# Designing an antibody Fv against a DPANN toxin-antitoxin repressor

The target was the cytotoxic translational repressor of a toxin-antitoxin stability system from the DPANN group.

Target sequence: MRIFFTKTSEKQISKLNLRFQDKILKTLEKFEIGEKVDLKKLKGKSDEYRIRVGGYRVILSIKDKDFLVTDVGKRENIYLIFL

Starting heavy and light chains, each numbered sequentially: VH: QVQLVQSGAEVKKPGSSVKVSCKASGYTSSSFAIHWVRQAPGQGLEWMGVIYTFILLDDYNQRFKGRVTITADESTSTAYMELSSLRSEDTAVYYCARAESGVNALAYWGQGTLVTVSS VL: DIVMTQTPLSLSVTPGQPASISCRSSRSVYDPFGNDRLHWYLQKPGQSPQLLIYKATNRDIGVPDRFSGSGSGTDFTLKISRVEAEDVGVYYCSQSYRYPYTFGQGTKLEIK

The two are predicted to dock like this:
């Protein structure tokens, strides 16, 4: 399994302080190798998932058994997108 | 300590199937990915595929797709690799292996299972 | 598939002398996390492969400091500063950048 980033998600991550960037990237590495993370499948979208990292949410979609990180943000902002 | 213990050696006839098991033990193995790698006598290493138990996703090296099936039983922390329609060139040692967080390389390897295919 | 090419395929080394193994990938293995997904394994005679170096430069736990990895992108090197008898075996480079994972052909290290 391999993780890719959209330009949007790269920009969102780069704006976080380095401590949170590191925490998000380390959590995504755990997910990539099959370790358990706080993962939920999003309702109403068959191929979209959310990983919780502290107060942040990482949104992923599946493409050809690879994961594309599409959005990273605080949970209050992410909820507005997926309500 | 993480340990991967594989089933014993097997001798098979051409056209049959083999199923090799790989039991993970030693700590928190509720969710994991198990890779399978083989090595024919005197040859290099060849990645066969992987199974992710957390999201029930598998992926295969295309040269084996159609003949290899990788499964897992999360309740026993055991993965299985089944290779069908065996040929003499499938004679090899079959390894299971697991990555480690932060390393992202195959850090843990089983002891290997010799599968001999002969008439 | 990413092709991993090792050179040389065989080394014969006098104990205490250095050794160097080259690995070239057919495409970059530099990932979005800022790491080269290039790893080195040693398979000692009769044993399973064991991880030596991960992400191009990092020694695994318990690996002696006479082993070092370098390189980036497509060109990588494993060096042994002083070869010992216990270093005999076959060395493989491998990429974990894309499935299928692929290995170099192996480099057999022998003692003269």
């Amino acid at each position: 399994m391999r993780i890719f980033f959209t330009k949007t998600s790269e920009k969102q991550i780069s704006k976080l302080n380095l401590r949170f960037q590191d925490k998000i990237l380390k959590t995504l590495e755990k997910f990539e190798i099959g370790e358990k993370v706080d993962l939920k499948k999003l309702k109403g979208k068959s191929d979209e998932y959310r990983i919780r990292v502290g107060g942040y949410r990482v949104i992923l979609s599946i493409k050809d058994k690879d994961f594309l990180v599409t959005d990273v943000g605080k949970r209050e902002n992410i909820y507005l997108i997926f309500l | 300590q993480v340990q991967l213990v594989q089933s014993g050696a097997e001798v098979k006839k051409p056209g049959s199937s083999v199923k090799v098991s790989c039991k993970a033990s030693g700590y928190t193995s509720s969710s994991f990915a198990i890779h399978w790698v083989r090595q024919a006598p005197g040859q290099g290493l060849e990645w066969m595929g992987v199974i992710y138990t957390f999201i029930l996703l598998d992926d295969y090296n295309q040269r084996f797709k159609g003949r290899v099936t990788i499964t897992a039983d999360e309740s026993t922390s055991t993965a299985y690799m089944e290779l069908s329609s065996l040929r003499s060139e499938d004679t090899a040692v079959y390894y299971c292996a697991r990555a480690e967080s932060g390393v992202n390389a195959l850090a843990y390897w089983g002891q290997g299972t010799l599968v001999t295919v002969s008439s | 598939d990413i092709v991993m090419t090792q050179t040389p395929l065989s080394l014969s080394v006098t104990p205490g002398q250095p050794a160097s193994i080259s690995c070239r990938s057919s495409r970059s293995v530099y990932d979005p996390f800022g790491n080269d997904r290039l790893h080195w394994y040693l398979q000692k005679p009769g044993q399973s492969p064991q991880l030596l170096i991960y992400k191009a430069t990092n020694r695994d736990i318990g690996v002696p400091d006479r082993f070092s990895g370098s390189g980036s992108g497509t060109d990588f090197t494993l060096k042994i500063s002083r070869v010992e008898a216990e270093d005999v075996g076959v060395y493989y480079c491998s990429q974990s950048y894309r499935y299928p994972y692929t290995f170099g052909q192996g480099t057999k290290l022998e003692i003269k």

All structures and binding effects described here were computed, not measured.

## The light-chain loops

Looking at the first design, light Lys55→Thr with light Tyr99→Ile, the predicted binding verdict was neutral. Light Lys55 in CDR-L2 had formed a salt bridge with target Glu29, and light Tyr99 in CDR-L3 had rested against target Met1 and hydrogen-bonded to its backbone. Neither replacement kept a stable contact. New hydrogen bonds from heavy CDR-H3 to target Glu35 may have compensated. The starting design remained the baseline.

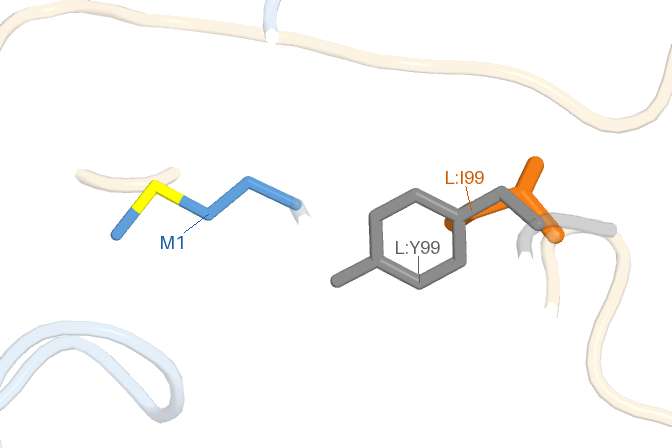
Light Tyr99→Ile beside target Met1, with the old side chain gray, the new one orange and target residues blue. Here and below, any dashes link polar atoms that lie close in one sampled model; only those that persist from model to model count as bonds in the text.

For light Asn35→Ser, predicted binding to the target was higher. The asparagine in CDR-L1 had hydrogen-bonded to target Glu29, whereas the shorter serine made no lasting contact. Light Tyr97 also lost its packing against target Arg2. These losses did not explain the gain, but they showed that the hydrogen bond was dispensable. This design became the baseline.

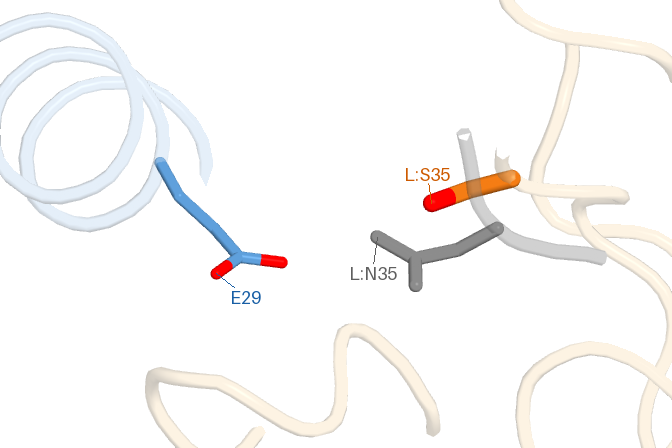
Light Asn35→Ser near target Glu29.

## The heavy-chain loops and target residues 31 to 39

For heavy Phe54→Glu with heavy Leu57→Phe, the model expected binding to fall. In CDR-H2, heavy Phe54 had covered target Phe31, Lys36, Val37 and Leu39, while glutamate only grazed Lys36 and Leu39. The new ring at heavy 57 kept the contact with target Lys65 and added Met1. Putting a charge on a largely nonpolar patch was the likelier cost, and both edits were dropped.

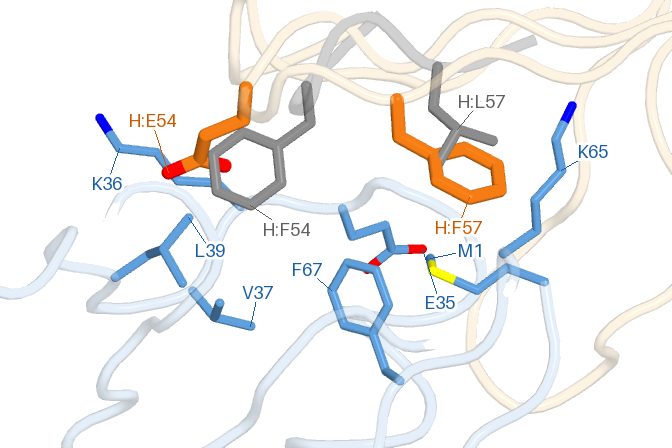
Heavy Phe54→Glu and Leu57→Phe with target Met1, Lys36, Val37, Leu39 and Lys65.

With heavy Ala33→Thr and heavy Glu100→Phe, the predicted verdict was strongly unfavorable. Threonine in CDR-H1 turned a faint contact with target Ile33 and Gly34 into a hydrogen bond to the Gly34 backbone. Phenylalanine in CDR-H3, like the glutamate before it, only brushed the target, and heavy Ile55 lost its packing on target Met1. These modest changes did not account for so large a drop. The baseline stood.

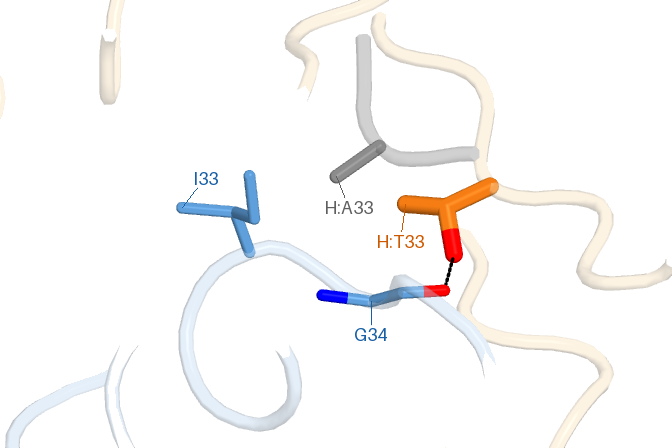
Heavy Ala33→Thr beside target Ile33 and Gly34.

For heavy Ala99→Tyr, predicted binding was much lower. The alanine in CDR-H3 had sat against target Ile33, and with tyrosine the complex could no longer be placed with confidence. Since this edit came alone, the loss belonged to it. A large aromatic ring probably could not fit where a methyl group had been, and alanine stayed.

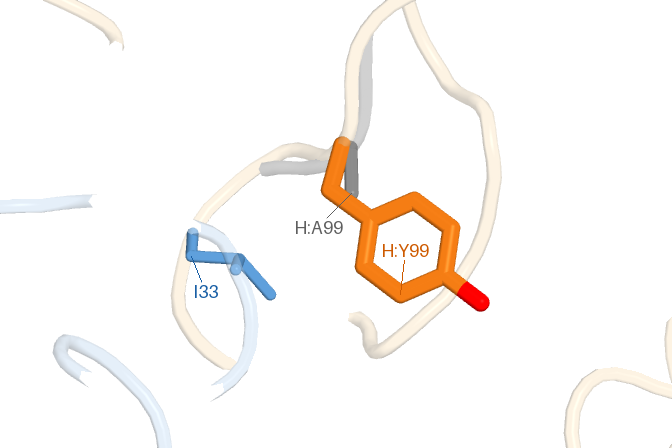
Heavy Ala99→Tyr near target Ile33, with the variant laid onto the earlier design's pose.

For heavy Arg98→Phe, heavy Gly102→Leu and light Ser96→Arg, the model expected binding to weaken. Heavy 98 lost its faint contact with target Glu35, and heavy 102 lost a backbone hydrogen bond to target Glu29. The new light-chain arginine only skimmed target Arg2, Glu32 and Ile33, while heavy Asn104 lost its hydrogen bond to Glu32. CDR-H3 may have shifted to accommodate the changes, and none was kept.

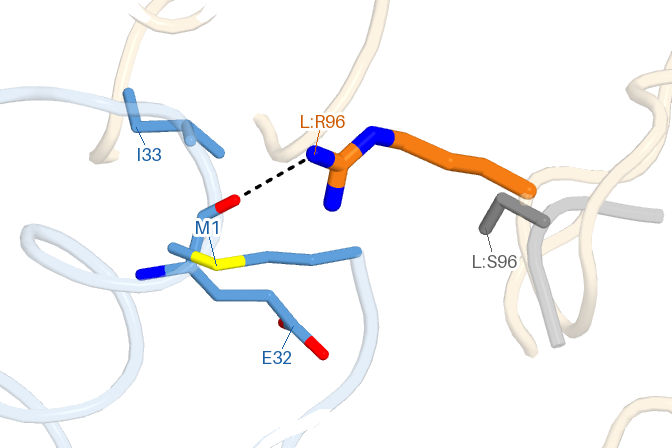
Light Ser96→Arg with target Met1, Glu32 and Ile33.

Looking at heavy Phe54→Asp, heavy Asn104→Lys and light Tyr99→Ile, the predicted verdict was sharply unfavorable. No reliable pose emerged. The edits removed the ring from the patch around target Phe31, the asparagine that bonded to target Glu29 and Glu32, and the tyrosine on target Met1. The light-chain edit had appeared in a neutral design, so suspicion fell mainly on the new heavy-chain charges. The baseline was unchanged.

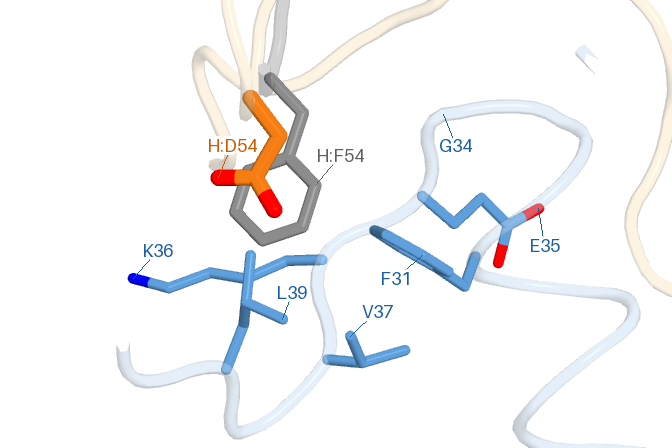
Heavy Phe54→Asp with target Phe31, Lys36, Val37 and Leu39.

## Contacts across CDR-H2, CDR-H3 and CDR-L3

For heavy Tyr52→Ile, heavy Asn104→Pro and light Arg98→Glu, predicted binding was higher. Isoleucine kept the packing on target Gly34 but gave up the tyrosine's contact with Met1 and its hydrogen bonds to the Met1 and Glu32 backbones. Proline surrendered the hydrogen bonds to target Glu29 and Glu32, though it may have stiffened CDR-H3.

At light 98, an arginine lying loosely beside target Arg2 became a glutamate that formed a salt bridge with it. Replacing a like charge with an opposite one was the clearest chemical gain, although its share could not be separated from the others. All three edits entered the baseline.

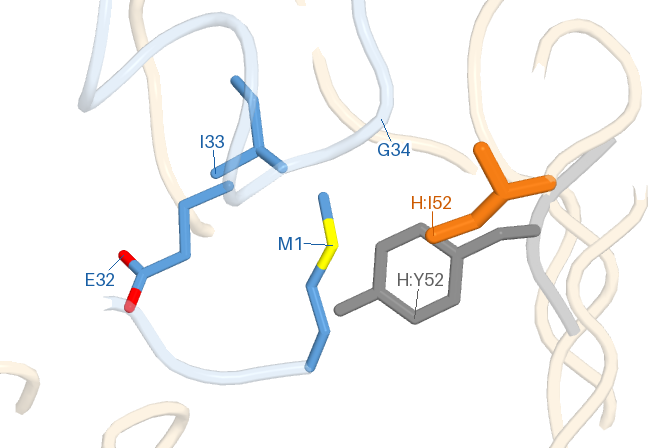
Heavy Tyr52→Ile with target Met1, Glu32, Ile33 and Gly34.

For heavy Ala99→Val with heavy Ala107→Val, the model expected binding to hold. Heavy Ala99 by now only grazed target Ile33, and valine did the same. Heavy 107 had no stable target contact in either form. Position 99 thus seemed to tolerate a small branched side chain, unlike the earlier tyrosine, but the baseline was retained.

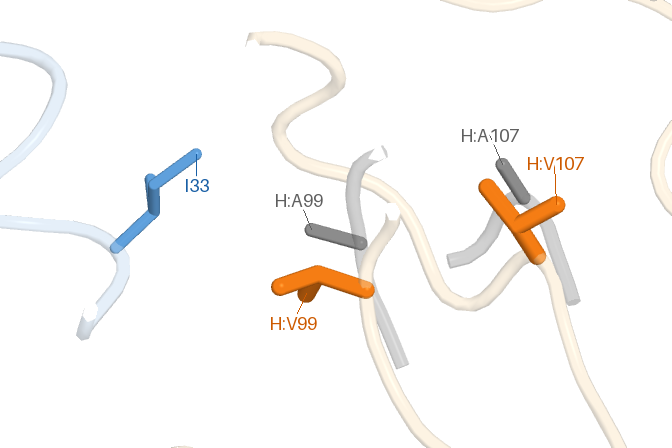
Heavy Ala99→Val and Ala107→Val, shown with target Ile33.

With heavy Ile55→Phe and heavy Asp59→Gly, the predicted verdict was unfavorable. Heavy Ile55 had nestled against target Met1, Phe31 and Phe67. The larger ring kept Phe67 but exchanged the others for Leu39 and Tyr49, while glycine lost a marginal contact with target Lys65. Shape may have mattered as much as hydrophobicity here, or glycine may have loosened the loop. Neither edit was kept.

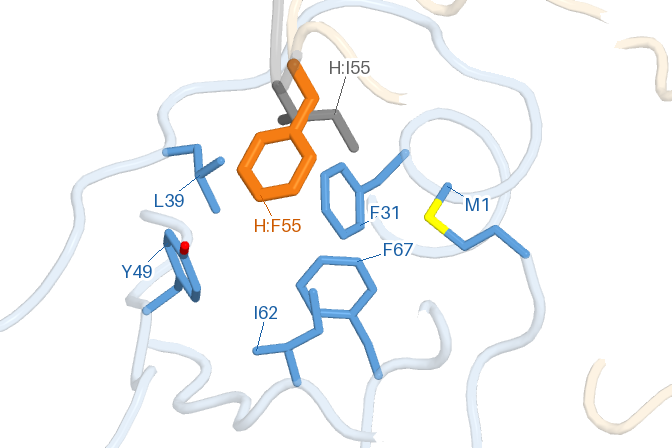
Heavy Ile55→Phe among target Met1, Phe31, Leu39, Tyr49 and Phe67.

For heavy Phe54→Tyr, heavy Asp59→Asn and heavy Gly102→Ser, predicted binding was far lower. Tyrosine still lay on target Lys36 and Leu39 and gained a hydrogen bond to the Val37 backbone, but it lost Phe31. The other two positions lost their weak contacts, and heavy Glu100 came close to the like-charged target Glu35. Even an added hydroxyl may have suited the nonpolar patch poorly, though it was not tested alone. The baseline stood.

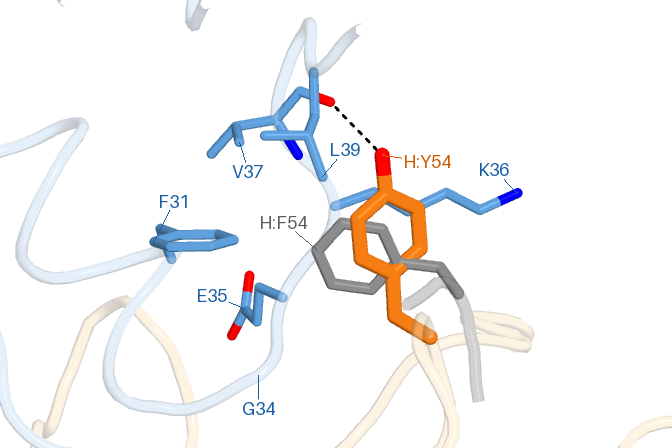
Heavy Phe54→Tyr with target Phe31, Lys36, Val37 and Leu39.

For heavy Ile55→Pro with heavy Gly102→Ala, the model expected binding to fall. Proline reached target Phe31 and Phe67 but not Met1, and alanine merely brushed target Glu29 where glycine had brushed Ile33 and Glu35. Heavy Ile52 also left target Gly34. New hydrogen bonds from heavy Ser30 and Ser31 apparently did not repay the lost packing, and the design was set aside.

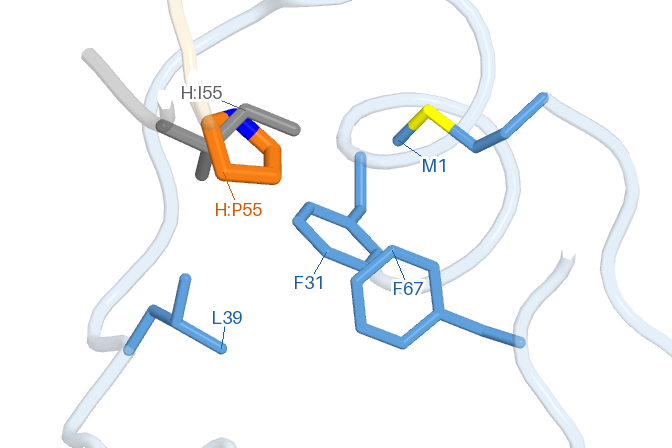
Heavy Ile55→Pro with target Met1, Phe31, Leu39 and Phe67.

## Around target Ile33 and the N-terminal strand

Looking at heavy Asp59→Ser, heavy Pro104→Arg and light Pro32→Leu, the predicted verdict was strongly unfavorable. Where proline had made little contact, arginine formed salt bridges with target Glu29 and Glu32 and packed against Ile33. Serine lost the faint contact with target Lys65. Leucine stayed on target Phe5, but its neighbor light Phe33 lost that residue. Removing two prolines may have loosened the loops, and the salt bridges were no guarantee of improvement. The baseline was retained.

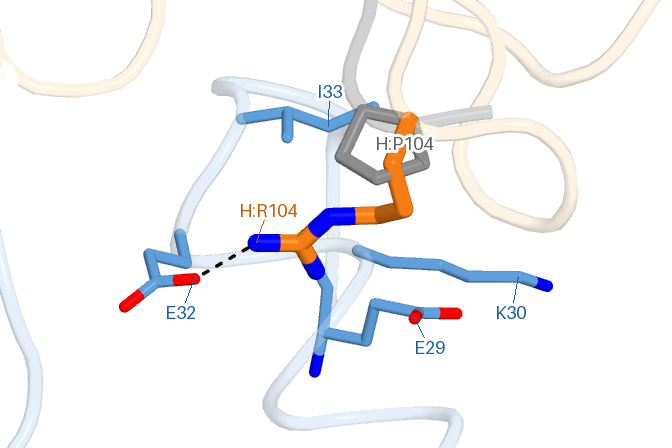
Heavy Pro104→Arg with target Glu29, Lys30, Glu32 and Ile33.

For heavy Phe32→Gly, predicted binding was steady. The ring in CDR-H1 had leaned on target Glu35, whereas glycine only skirted target Ile33, Gly34 and Glu35. An aromatic ring against an acidic loop residue apparently contributed little. With no gain, phenylalanine stayed.

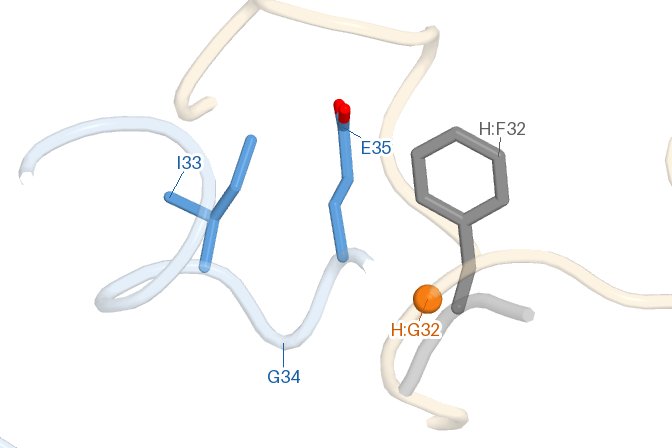
Heavy Phe32→Gly beside target Ile33, Gly34 and Glu35.

For heavy Ala99→Val with light Tyr97→Leu, the model expected binding to rise. This time valine packed properly against target Ile33. Leucine kept the tyrosine's packing on target Arg2 without its hydrogen bond, plausibly suiting the arginine's nonpolar stem. Light Asp31 also moved clear of the like-charged target Glu32. Because valine had earlier appeared in a neutral design, the gain may have required the leucine. Both edits joined the baseline.

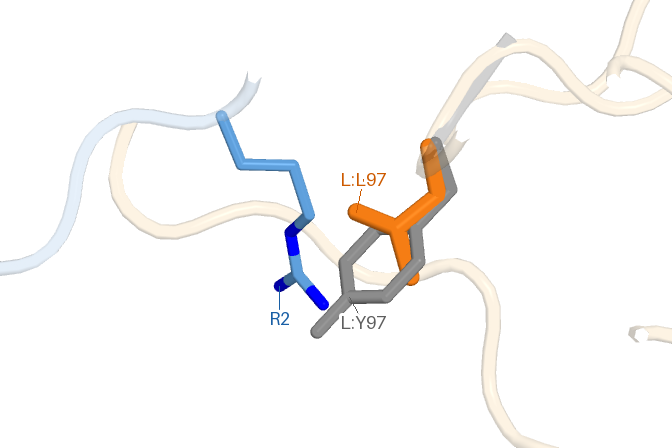
Light Tyr97→Leu beside target Arg2.

With heavy Val103→Ile and light Pro32→Val, the predicted verdict was favorable. Heavy 103 only grazed target Ile33 before and after, and light 32 remained against target Phe5. Elsewhere, heavy Asp58 lost a salt bridge to target Lys65 and light Asp31 again approached target Glu32, so the contacts did not explain the improvement. The result did show that light 32 need not be proline. This design became the baseline.

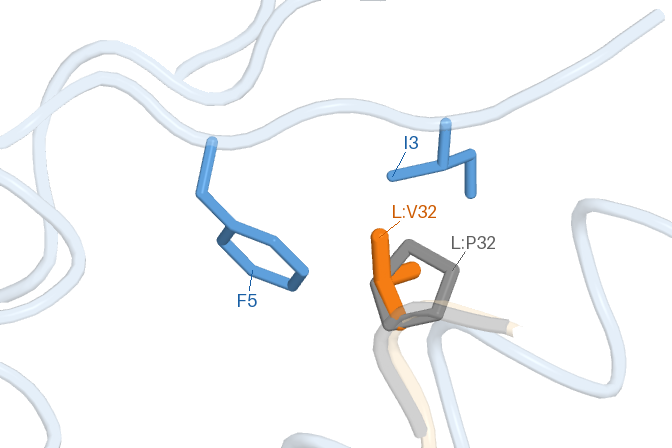
Light Pro32→Val with target Ile3 and Phe5.

For heavy Ile52→Tyr, heavy Phe54→Tyr and light Leu97→Tyr, predicted binding was lower. The restored tyrosines at heavy 52 and light 97 recovered their hydrogen bonds, to the backbones of target Met1 and Glu32 and to target Arg2, respectively. However, heavy Tyr54 lost target Phe31 and Val37, heavy Leu57 lost Met1, and light Phe33 lost Phe5. Nonpolar packing again seemed to outweigh added hydrogen bonds, and the edits were dropped.

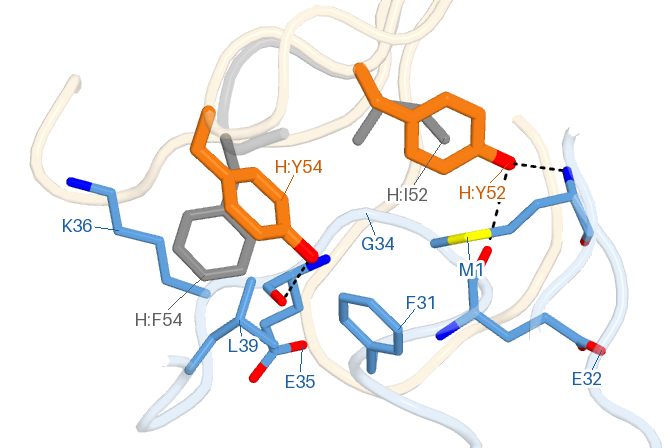
Heavy Phe54→Tyr and Ile52→Tyr with target Met1, Phe31, Glu32, Gly34, Lys36 and Leu39.

## The interface as a whole

The best design carried heavy Tyr52→Ile, Ala99→Val, Val103→Ile and Asn104→Pro, with light Pro32→Val, Asn35→Ser, Tyr97→Leu and Arg98→Glu. It was predicted to bind far better than the start, and its interface was modelled with confidence.

Its sequence: VH: QVQLVQSGAEVKKPGSSVKVSCKASGYTSSSFAIHWVRQAPGQGLEWMGVIITFILLDDYNQRFKGRVTITADESTSTAYMELSSLRSEDTAVYYCARVESGIPALAYWGQGTLVTVSS VL: DIVMTQTPLSLSVTPGQPASISCRSSRSVYDVFGSDRLHWYLQKPGQSPQLLIYKATNRDIGVPDRFSGSGSGTDFTLKISRVEAEDVGVYYCSQSLEYPYTFGQGTKLEIK

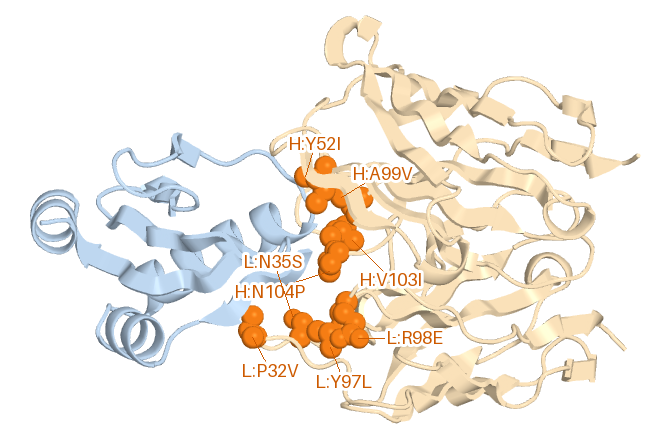
The whole final complex, with the target pale blue, the binder pale orange and side chains that differ from the start as orange spheres.

The predictions favored closely fitted nonpolar side chains. Heavy Phe54 covered target Phe31, Lys36, Val37 and Leu39, and heavy Ile55 met target Met1, Phe31 and Phe67. Heavy Ile52 lay on target Gly34, and a small residue such as valine suited heavy 99 against target Ile33. Light Val32 met target Phe5, beside light Phe33, which spanned target Ile3, Phe5, Leu25, Leu28 and Glu29 and was never varied.

Among polar contacts, the predictions favored an acid at light 98 facing target Arg2, with leucine alongside at light 97. Light Arg37 and Lys55 paired with target Glu32 and Glu29, although the lysine appeared replaceable. Heavy Ser101 and the backbone of heavy Gly102 hydrogen-bonded to target Glu35.

The clearest thing to avoid was a large ring at heavy 99. Designs also fared worse in the predictions when they placed an acid or tyrosine at heavy 54, put a positive charge at heavy 104, or replaced heavy Ile55, Asp59 or Gly102, though those edits always came with others. Overall, the predictions favored preserving nonpolar fit over adding hydrogen bonds or salt bridges at its expense.